Redesigning a two-helix minibinder against a pterin pyrophosphokinase

The target is 2-amino-4-hydroxy-6-hydroxymethyldihydropteridine pyrophosphokinase from Flavobacteriales, an enzyme of folate biosynthesis. The binder is a 64-residue minibinder.

Target sequence: MQPDLCAVIVHIATGSNLGDRINHLDAADAALNALGRVLRISPTYETAAIGMAPGTPDFLNRVVELALDDRWESDPEGLMQALLRIEQDMGRTRTRGAVISRPIDLDIVLWGDRGLDLPHLTVPHARMLQRRFVLQPLADLVPEHLIPGTHRTVAEHLQDLPADVPDIAPWPTA

Starting binder sequence: LKLDGSYEEYEALGEILEENVGKVNAMMRSGEITAPEAWALHKAIFKAQNQVNDPLDEIEAAAQ

Predicted complex (target, then binder):
């Protein structure tokens, strides 16, 4: 098999707490398909707004598995900038009422089997590995994937989360 | 606070634009359009939403 026929597989955490949250996640998936081929999309979860300002919408979160176009395989900082541009294009926070929210957040969680430690991009970032709303949807797709630099799988990281990490719920419930 | 037709017109347009995000998503799911085509339409809709939201935010800020 020729190496240039093997796509780099990345995992992108997506989240929204503005307006019709699921429509925003779906629009982000369309945008990600312009950067490569979306292979799988995890189940969607809702993170409760416990401890947040009253009226703050809960987040919907999921993970997208993406086979990158060749142009991004050697340019992870370029992919990061493309994701920031998608966030910008999806627009500003709606400010009706008391709550300021963002339409979409996009974060690179995995870059194949590689750890990235670049000046402006760390993948996986340690903070994401401490978040149930990242690890659960990631584990739904790739539970046995080894996290670079840790010798542990995604599922093991999820199982080992401290008890005080906020819980999540499947969305929609029931 | 002046709640006139322009506030209500912007609010109605914002609702129509949000509904159209959902319609574009449905067209992509049905295979009527590709994901790149859907994203091009989404970008146009989001751009219009931002233009609608600026006047609404200014009117609401002035009312406070």
């Amino acid at each position: 098999m020729q190496p240039d026929l093997c796509a780099v597989i990345v995992h992108i955490a997506t989240g929204s707490n503005l307006g019709d949250r699921i429509n925003h996640l779906d629009a982000a998936d369309a945008a990600l398909n312009a950067l490569g081929r979306v292979l799988r999309i995890s189940p969607t979860y809702e993170t409760a707004a416990i401890g947040m300002a009253p009226g703050t919408p809960d987040f919907l979160n999921r993970v997208v598995e993406l086979a990158l176009d060749d142009r991004w395989e050697s340019d992870p900082e370029g992919l990061m900038q493309a994701l920031l541009r998608i966030e910008q294009d999806m627009g500003r926070t709606r400010t009706r009422g008391a709550v300021i929210s963002r339409p979409i957040d996009l974060d690179i969680v995995l870059w194949g089997d590689r750890g990235l430690d670049l000046p402006h991009l760390t993948v996986p970032h340690a903070r994401m590995l401490q978040r149930r709303f990242v690890l659960q949807p990631l584990a739904d797709l790739v539970p046995e994937h080894l996290i670079p630099g840790t010798h542990r799988t995604v599922a093991e990281h999820l199982q080992d989360l401290p008890a005080d990490v906020p819980d999540i719920a499947p969305w929609p419930t029931a | 606070l002046k709640l006139d037709g322009s506030y209500e017109e912007y609010e109605a347009l914002g609702e129509i634009l949000e509904e159209n995000v959902g319609k574009v998503n449905a067209m992509m799911r049905s295979g009527e359009i590709t994901a790149p085509e859907a994203w091009a339409l989404h970008k146009a809709i989001f751009k219009a939403q931002n233009q609608v939201n600026d006047p609404l935010d200014e009117i609401e800020a002035a009312a406070q």

The binder lays two helices across a site of mixed character. Target helices supply a greasy patch (Ala27, Ala30, Ala31, Ile86, Met90) edged by the acids Asp26 and Asp89, with Asn23 and His24 nearby. A loop at Leu18, Gly19 and Asp20 borders one side, and a basic stretch, Arg92, Arg94 and Arg96, borders another. At the start, binder Trp39 and Phe46 cover the greasy patch, Arg29 pairs with target Asp26, and Asp54 and Asp57 face the arginines.

Structures and outcomes alike are computed: interfaces were modelled and then scored, and nothing was measured. Each trial is compared with the best design so far, which changes only when a trial beats it.

Trial 1. The substitutions were p.Tyr7Leu, p.Glu11Tyr and p.Val21Gly, all in helix 1. Tyr7 grazed target Arg96, Glu11 packed on Arg96 and formed a salt bridge with it, and Val21 brushed Asn23 and Ala27. The trio was a much poorer predicted binder, so the start stayed in place. Tyr11 still packed on Arg96 but without the salt bridge, while Leu7 and Gly21 held no steady contact. Losing a negative charge beside an arginine may have contributed.

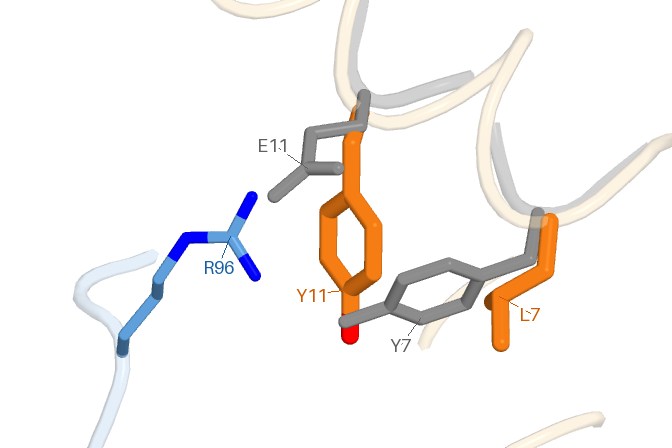
Close-up of p.Glu11Tyr and p.Tyr7Leu near target Arg96, with old side chains gray, new ones orange and the target's residues blue. Dashes in these pictures mark polar contacts in a single prediction; the text follows the consensus of the predictions, so the two can differ.

Trial 2. Three helix 2 substitutions came next: p.Ala35Met, p.Asn53Asp and p.Glu60Asn. Ala35 packed on target Asn33, Asn53 packed on Arg94, and Glu60 lightly touched the strand from Arg94 to Gly97. Together they were expected to reduce affinity, and were dropped. Yet Met35 reached Ala30 as well as Asn33, and Asp53 formed a salt bridge with Arg94; only Asn60 clearly touched less. The contacts do not explain the drop.

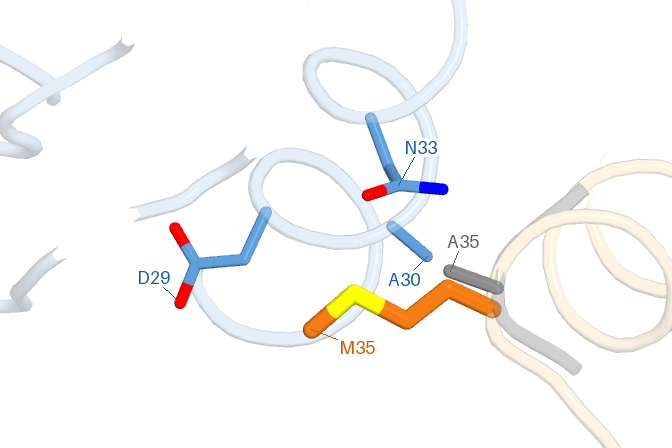
Close-up of p.Ala35Met beside target Asp29, Ala30 and Asn33.

Trial 3. This trial combined p.Tyr7His, p.Arg29Leu and p.Leu56Phe. Tyr7 grazed target Arg96, Arg29 held its salt bridge with Asp26, and Leu56 packed on Arg94. The result was a poorer predicted binder, and the start remained the best design so far. Leu29 only skimmed Asp26, His7 and Phe56 found no steady contact, and the unchanged Asp57 lost its salt bridges with Arg92 and Arg94. An uncharged side chain opposite an aspartate is a likely part of the problem.

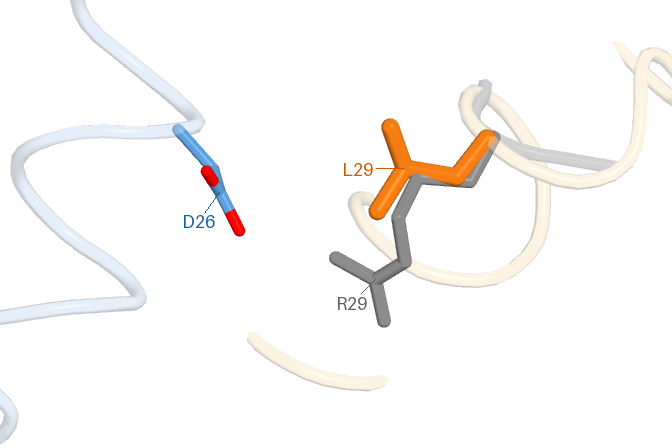
Close-up of p.Arg29Leu beside target Asp26.

Trial 4. The substitutions were p.Gly14Tyr, p.Arg29Lys and p.Asn50Gln. Gly14 touched nothing steadily, Arg29 paired with target Asp26, and the Asn50 side chain hydrogen-bonded to the backbone of Arg92. This set was a better predicted binder and became the best design so far. Lys29 kept the salt bridge, Gln50 swapped its hydrogen bond for packing on Gly91, and Tyr14 made no steady contact. Keeping a positive charge at 29 fits the site, but the contacts do not show where the gain arose.

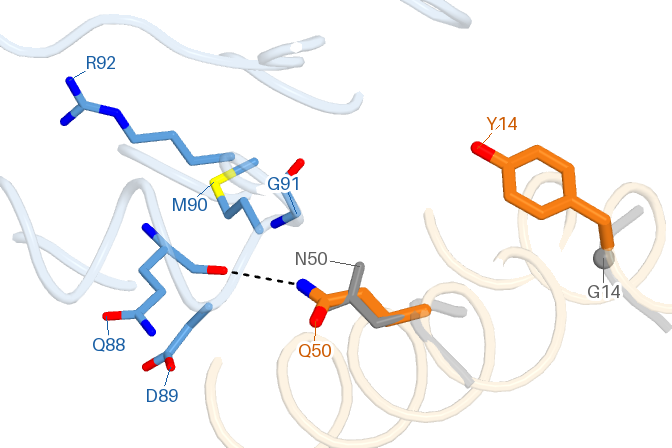
Close-up of p.Asn50Gln and p.Gly14Tyr, with target Gln88, Asp89, Met90, Gly91 and Arg92.

Trial 5. Here p.Lys23Arg was joined by p.Asn53Leu. Lys23 had no steady contact, and Asn53 now only brushed target Arg94. Predicted affinity was essentially unchanged, so neither substitution was carried forward. Arg23 still touched nothing steadily, while Leu53 packed on both Arg92 and Arg94. That extra packing apparently brought no net benefit in this setting.

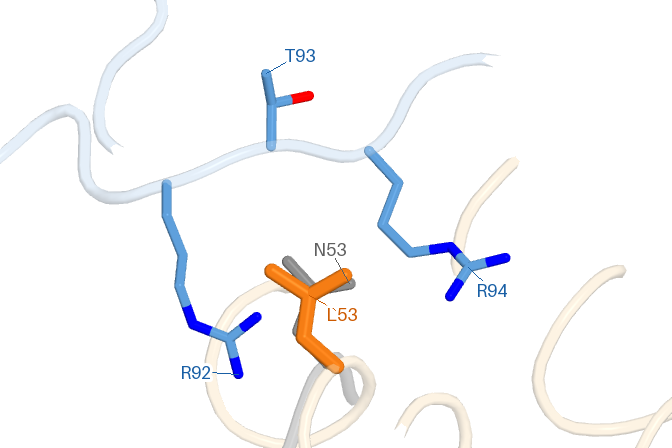
Close-up of p.Asn53Leu beside target Arg92, Thr93 and Arg94.

Trial 6. Three helix 2 contacts were altered: p.Lys43Leu, p.Phe46Leu and p.Asp57Thr. Lys43 packed on target Asp89, Phe46 covered His24, Ala27 and Met90, and Asp57 paired with Arg94. The trio was expected to reduce affinity sharply and was rejected. The model no longer placed the binder reliably, so new contacts cannot be read. Removing an aromatic ring and two charges at once could plausibly do this, though the shares are unknown.

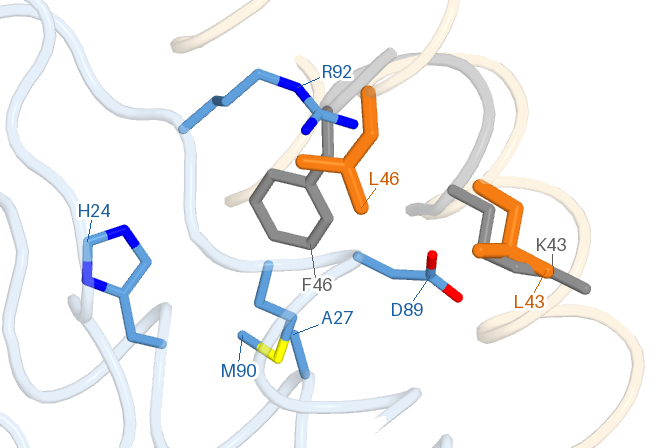
Close-up of p.Phe46Leu and p.Lys43Leu, with target His24, Ala27, Asp89, Met90 and Arg92.

Trial 7. The substitutions were p.Glu18Lys, p.Gly22Ala and p.Asp57Pro. Glu18's side chain hydrogen-bonded to the backbone of target Asp20 and to His24, Gly22 brushed Asn23, and Asp57 paired with Arg94. This was a poorer predicted binder, and the best design so far stood. Lys18 merely packed on Asp20, Ala22 touched Asn23 as lightly as before, and Pro57 made no steady contact. The lost polar and charged contacts are a reasonable suspect.

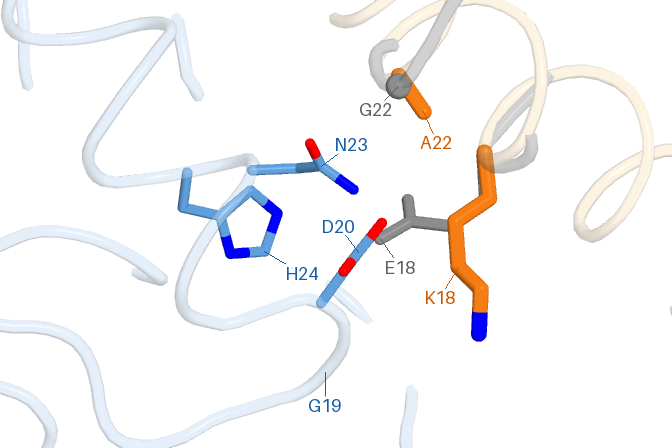
Close-up of p.Glu18Lys and p.Gly22Ala, with target Gly19, Asp20, Asn23 and His24.

Trial 8. This pair was p.His42Phe and p.Gln50Asn. His42 packed on target Ala27, and Gln50 on Gly91. The pair is expected to enhance affinity, and it became the best design so far. Phe42 kept the contact with Ala27, while Asn50 only grazed Gln88, Asp89 and Gly91. Elsewhere, Met28 now packed on Asp26 and Glu60 on Arg96. A less polar ring suits an alanine, so Phe42 may have helped, but the two were not separated.

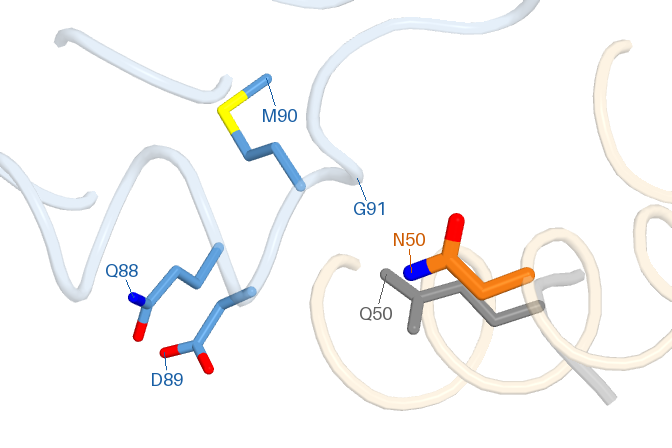
Close-up of p.Gln50Asn beside target Gln88, Asp89, Met90 and Gly91.

Trial 9. The substitutions were p.Tyr7Gln, p.Met28Ser and p.Asn53Glu. Tyr7 grazed target Arg96, Met28 packed on Asp26 and Ala30, and Asn53 packed on Arg94 and hydrogen-bonded to Arg96. The outcome was a far poorer predicted binder, so all three were discarded. The modelled placement was too uncertain to assign new contacts. Trading methionine for a small polar serine beside Ala30 may have cost greasy contact.

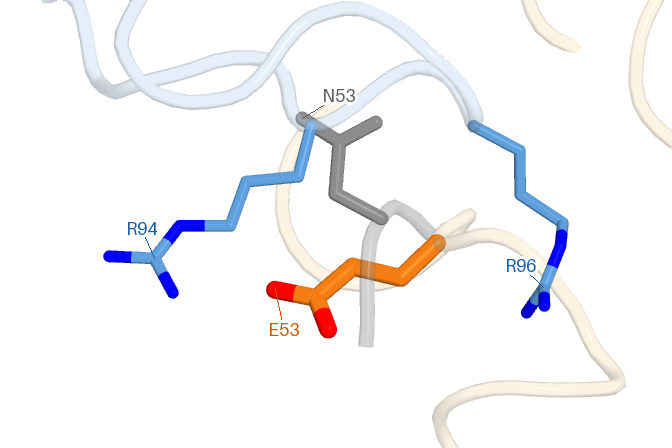
Close-up of p.Asn53Glu beside target Arg94 and Arg96.

Trial 10. Next came p.Glu18Thr, p.Lys43Asn and p.Glu60Gln. Glu18 hydrogen-bonded to the backbone of target Asp20 and to His24, Lys43 packed on Asp89, and Glu60 packed on Arg96. Predicted affinity fell steeply, and the earlier design was kept. Thr18 and Asn43 hardly touched their old partners, although Gln60 gained a hydrogen bond to Arg94. Shorter, uncharged side chains at 18 and 43 probably reached the target less well.

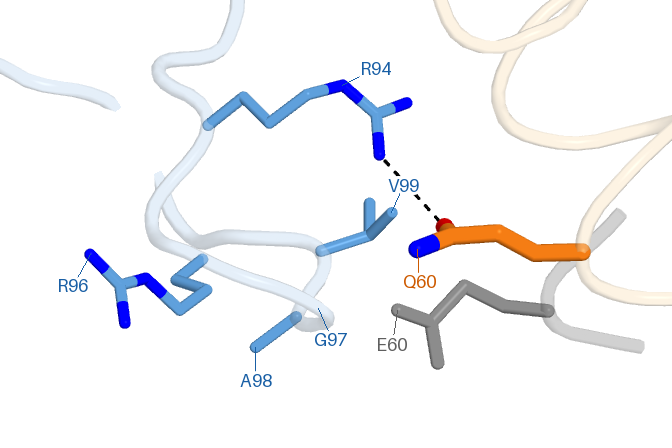
Close-up of p.Glu60Gln, with target Arg94, Arg96, Gly97, Ala98 and Val99.

Trial 11. Two helix 2 substitutions were paired: p.Phe46Leu and p.Leu56Asn. Phe46 packed on target His24, Ala27 and Met90, while Leu56 just touched Arg96. The pair was a much poorer predicted binder and went no further. Again the model gave no dependable placement. Phe46 had the larger contact to lose, so the missing aromatic ring is the likelier cause, though not an isolated one.

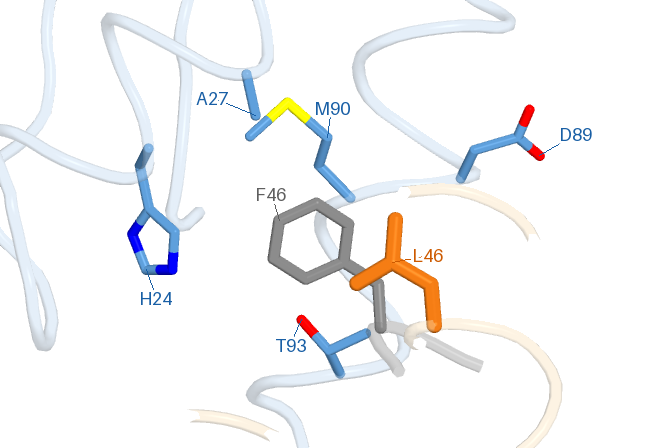
Close-up of p.Phe46Leu, with target His24, Ala27, Asp89, Met90 and Thr93.

Trial 12. This trial joined p.Val21Ile to p.Asn53Leu. Val21 lightly touched target Asn23 and His24; Asn53 packed on Arg94 and hydrogen-bonded to Arg96. The prediction hardly moved, and the best design so far was retained. Ile21 touched the same two residues just as lightly. Leu53 packed on Arg92 and Arg94, and its backbone hydrogen-bonded to Arg92, but Glu60 lost its packing on Arg96. Gains and losses may simply have offset each other.

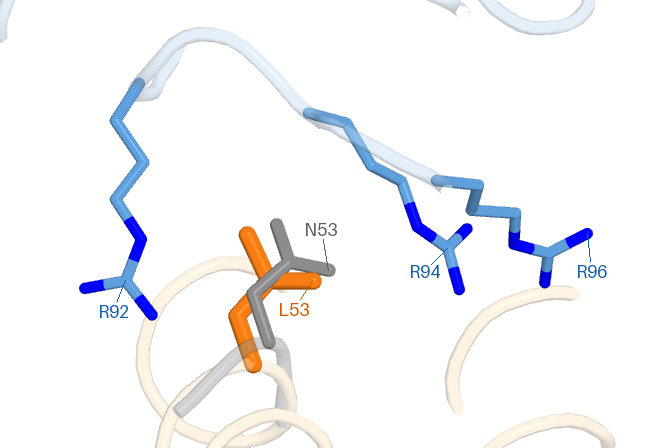
Close-up of p.Asn53Leu beside target Arg92, Arg94 and Arg96.

Trial 13. The substitutions were p.Glu18Asp, p.Lys29Arg and p.Asn53Glu. Glu18 hydrogen-bonded to the backbone of target Asp20 and to His24, Lys29 paired with Asp26, and Asn53 packed on Arg94 and hydrogen-bonded to Arg96. Affinity was expected to drop by a large margin, so nothing was carried forward. Oddly, Asp18 and Arg29 kept those contacts, and Glu53 formed salt bridges with both Arg94 and Arg96. The contacts do not account for so large a loss.

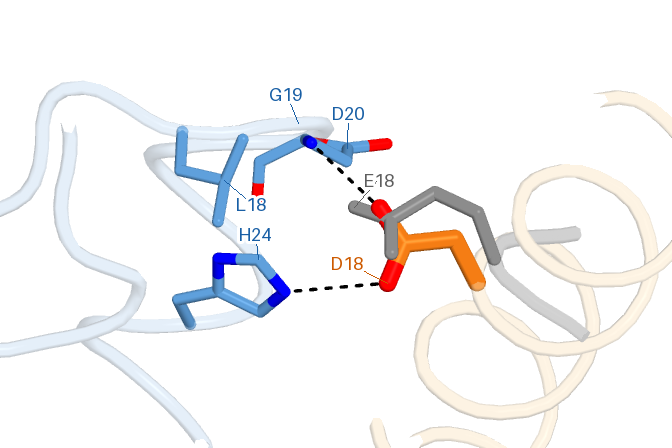
Close-up of p.Glu18Asp, with target Leu18, Gly19, Asp20 and His24.

Trial 14. Here p.Phe46Met accompanied p.Leu56Phe. Phe46 packed on target His24, Ala27 and Met90, and Leu56 brushed Arg96. The pair was a poorer predicted binder and was set aside. Met46 packed only on Met90, while Phe56 lightly touched Arg94 and Arg96. Methionine is greasy but not aromatic, and here it covered less of the patch, which may explain part of the drop.

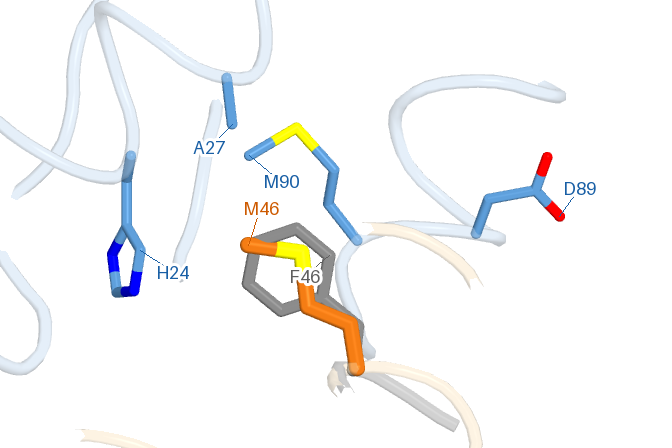
Close-up of p.Phe46Met, with target His24, Ala27, Asp89 and Met90.

Trial 15. Three helix 2 substitutions were combined: p.Asn50Gln, p.Asn53Leu and p.Leu56Met. Asn50 grazed target Gln88, Asp89 and Gly91, Asn53 packed on Arg94 and hydrogen-bonded to Arg96, and Leu56 brushed Arg96. This was a better predicted binder and became the best design so far. Gln50 packed on Gly91 and hydrogen-bonded to the backbone of Arg92, Leu53 packed on Arg92 and Arg94, and Met56 barely met Arg94. The longer Gln50 may have reached the target better, but the credit is shared.

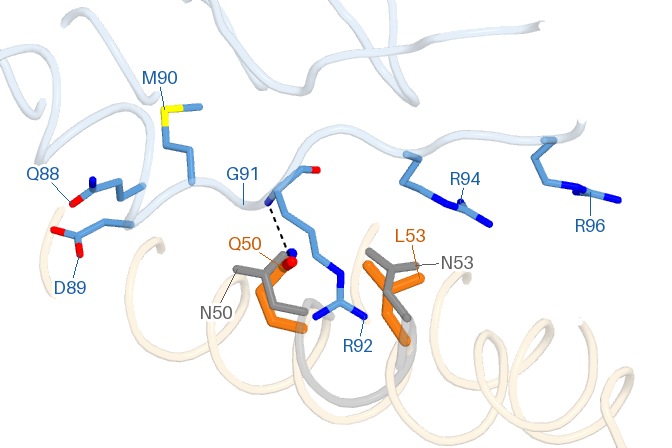
Close-up of p.Asn50Gln and p.Asn53Leu, with target Gln88, Asp89, Met90, Gly91, Arg92, Arg94 and Arg96.

Trial 16. The substitutions were p.Val21Asn, p.Asn25Thr and p.Trp39Leu. Val21 brushed target Asn23, Asn25 hydrogen-bonded to Asn23 and Asp26, and Trp39 packed on Ala27, Ala31, Ile86, Asp89 and Met90. The trio was predicted to bind far less well, and the previous design held. No trustworthy placement emerged. Replacing the broad tryptophan with a smaller leucine probably uncovered much of the greasy patch.

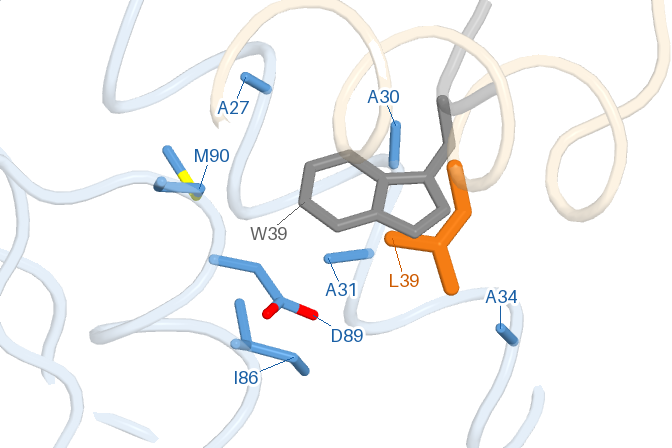
Close-up of p.Trp39Leu, with target Ala27, Ala30, Ala31, Ala34, Ile86, Asp89 and Met90.

Trial 17. This set was p.Met28Arg, p.Phe42Leu and p.Leu53Asn. Met28 packed on target Asp26 and Ala30, Phe42 on Ala27, and Leu53 on Arg92 and Arg94. It is expected to reduce affinity, so the best design so far remained. Arg28 and Asn53 gained hydrogen bonds, and Leu42 still packed on Ala27, but the unchanged Asn25 lost its hydrogen bonds to Asn23 and Asp26. The added polar contacts evidently did not compensate in the prediction.

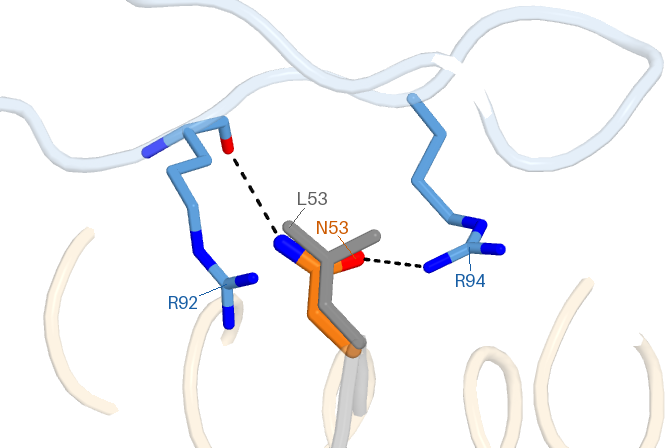
Close-up of p.Leu53Asn beside target Arg92 and Arg94.

Trial 18. The substitutions were p.Asn25Arg and p.Leu53Gln. Asn25 hydrogen-bonded to target Asn23 and Asp26, and Leu53 packed on Arg92 and Arg94. The pair was a poorer predicted binder and was not adopted. Arg25 formed a salt bridge with Asp26, and Gln53 packed on Arg92 and hydrogen-bonded to the backbone of Thr93. Gln50, however, lost its hydrogen bond to the backbone of Arg92. New charged contacts did not guarantee a better prediction.

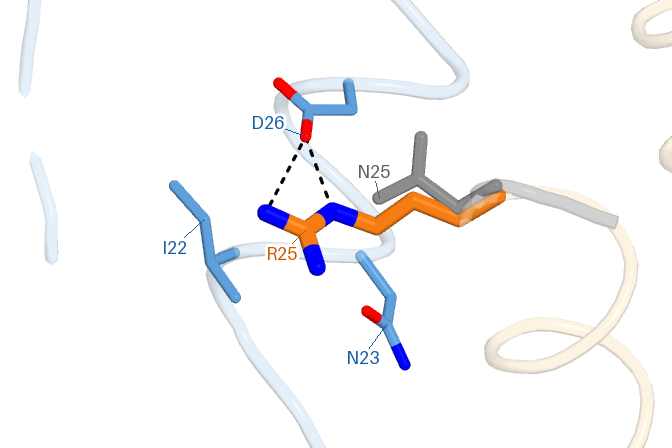
Close-up of p.Asn25Arg beside target Ile22, Asn23 and Asp26.

The overall best is therefore the design from trial 15, a far better predicted binder than the start. It carries Tyr14, Lys29, Phe42, Gln50, Leu53 and Met56.

Final binder sequence: LKLDGSYEEYEALYEILEENVGKVNAMMKSGEITAPEAWALFKAIFKAQQQVLDPMDEIEAAAQ

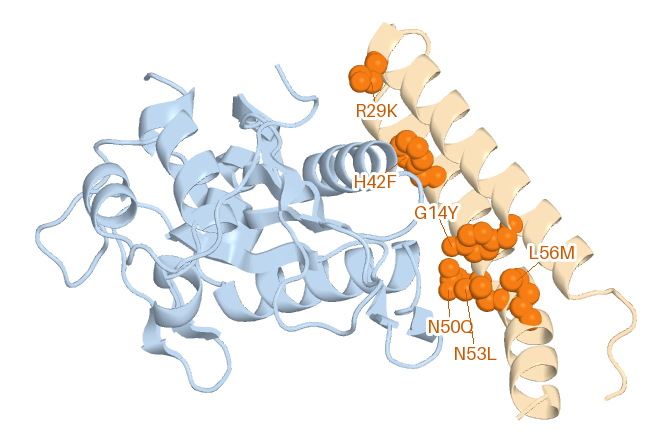
The whole final complex, with the target pale blue, the binder pale orange and the side chains that differ from the start shown as orange spheres.

What this target wants from a binder, as far as the predictions go, is a broad greasy core with well-placed charges around it. They favor large aromatics at binder positions 39 and 46, over target Ala27 and Met90; every smaller replacement there came in a losing trial. Phenylalanine at 42 and methionine at 28 also look favorable, with less certainty.

Around that core, they favor a positive charge at 29 facing Asp26, lysine at 43 near Asp89, glutamate at 18 near Asp20 and His24, and aspartate at 57 facing the arginines. Asparagine at 25 outlasted both alternatives tried. Position 53 is subtler: leucine was neutral in two trials and part of a gain in another, while acids there always accompanied losses despite sometimes forming salt bridges. At 50, both glutamine and asparagine appeared in improved designs, so the preference is unsettled.

The predictions advise against shrinking the aromatics, removing the charges that face opposite charges, or assuming that an extra salt bridge must help. Most substitutions were tested in groups, so these remain leads rather than isolated effects.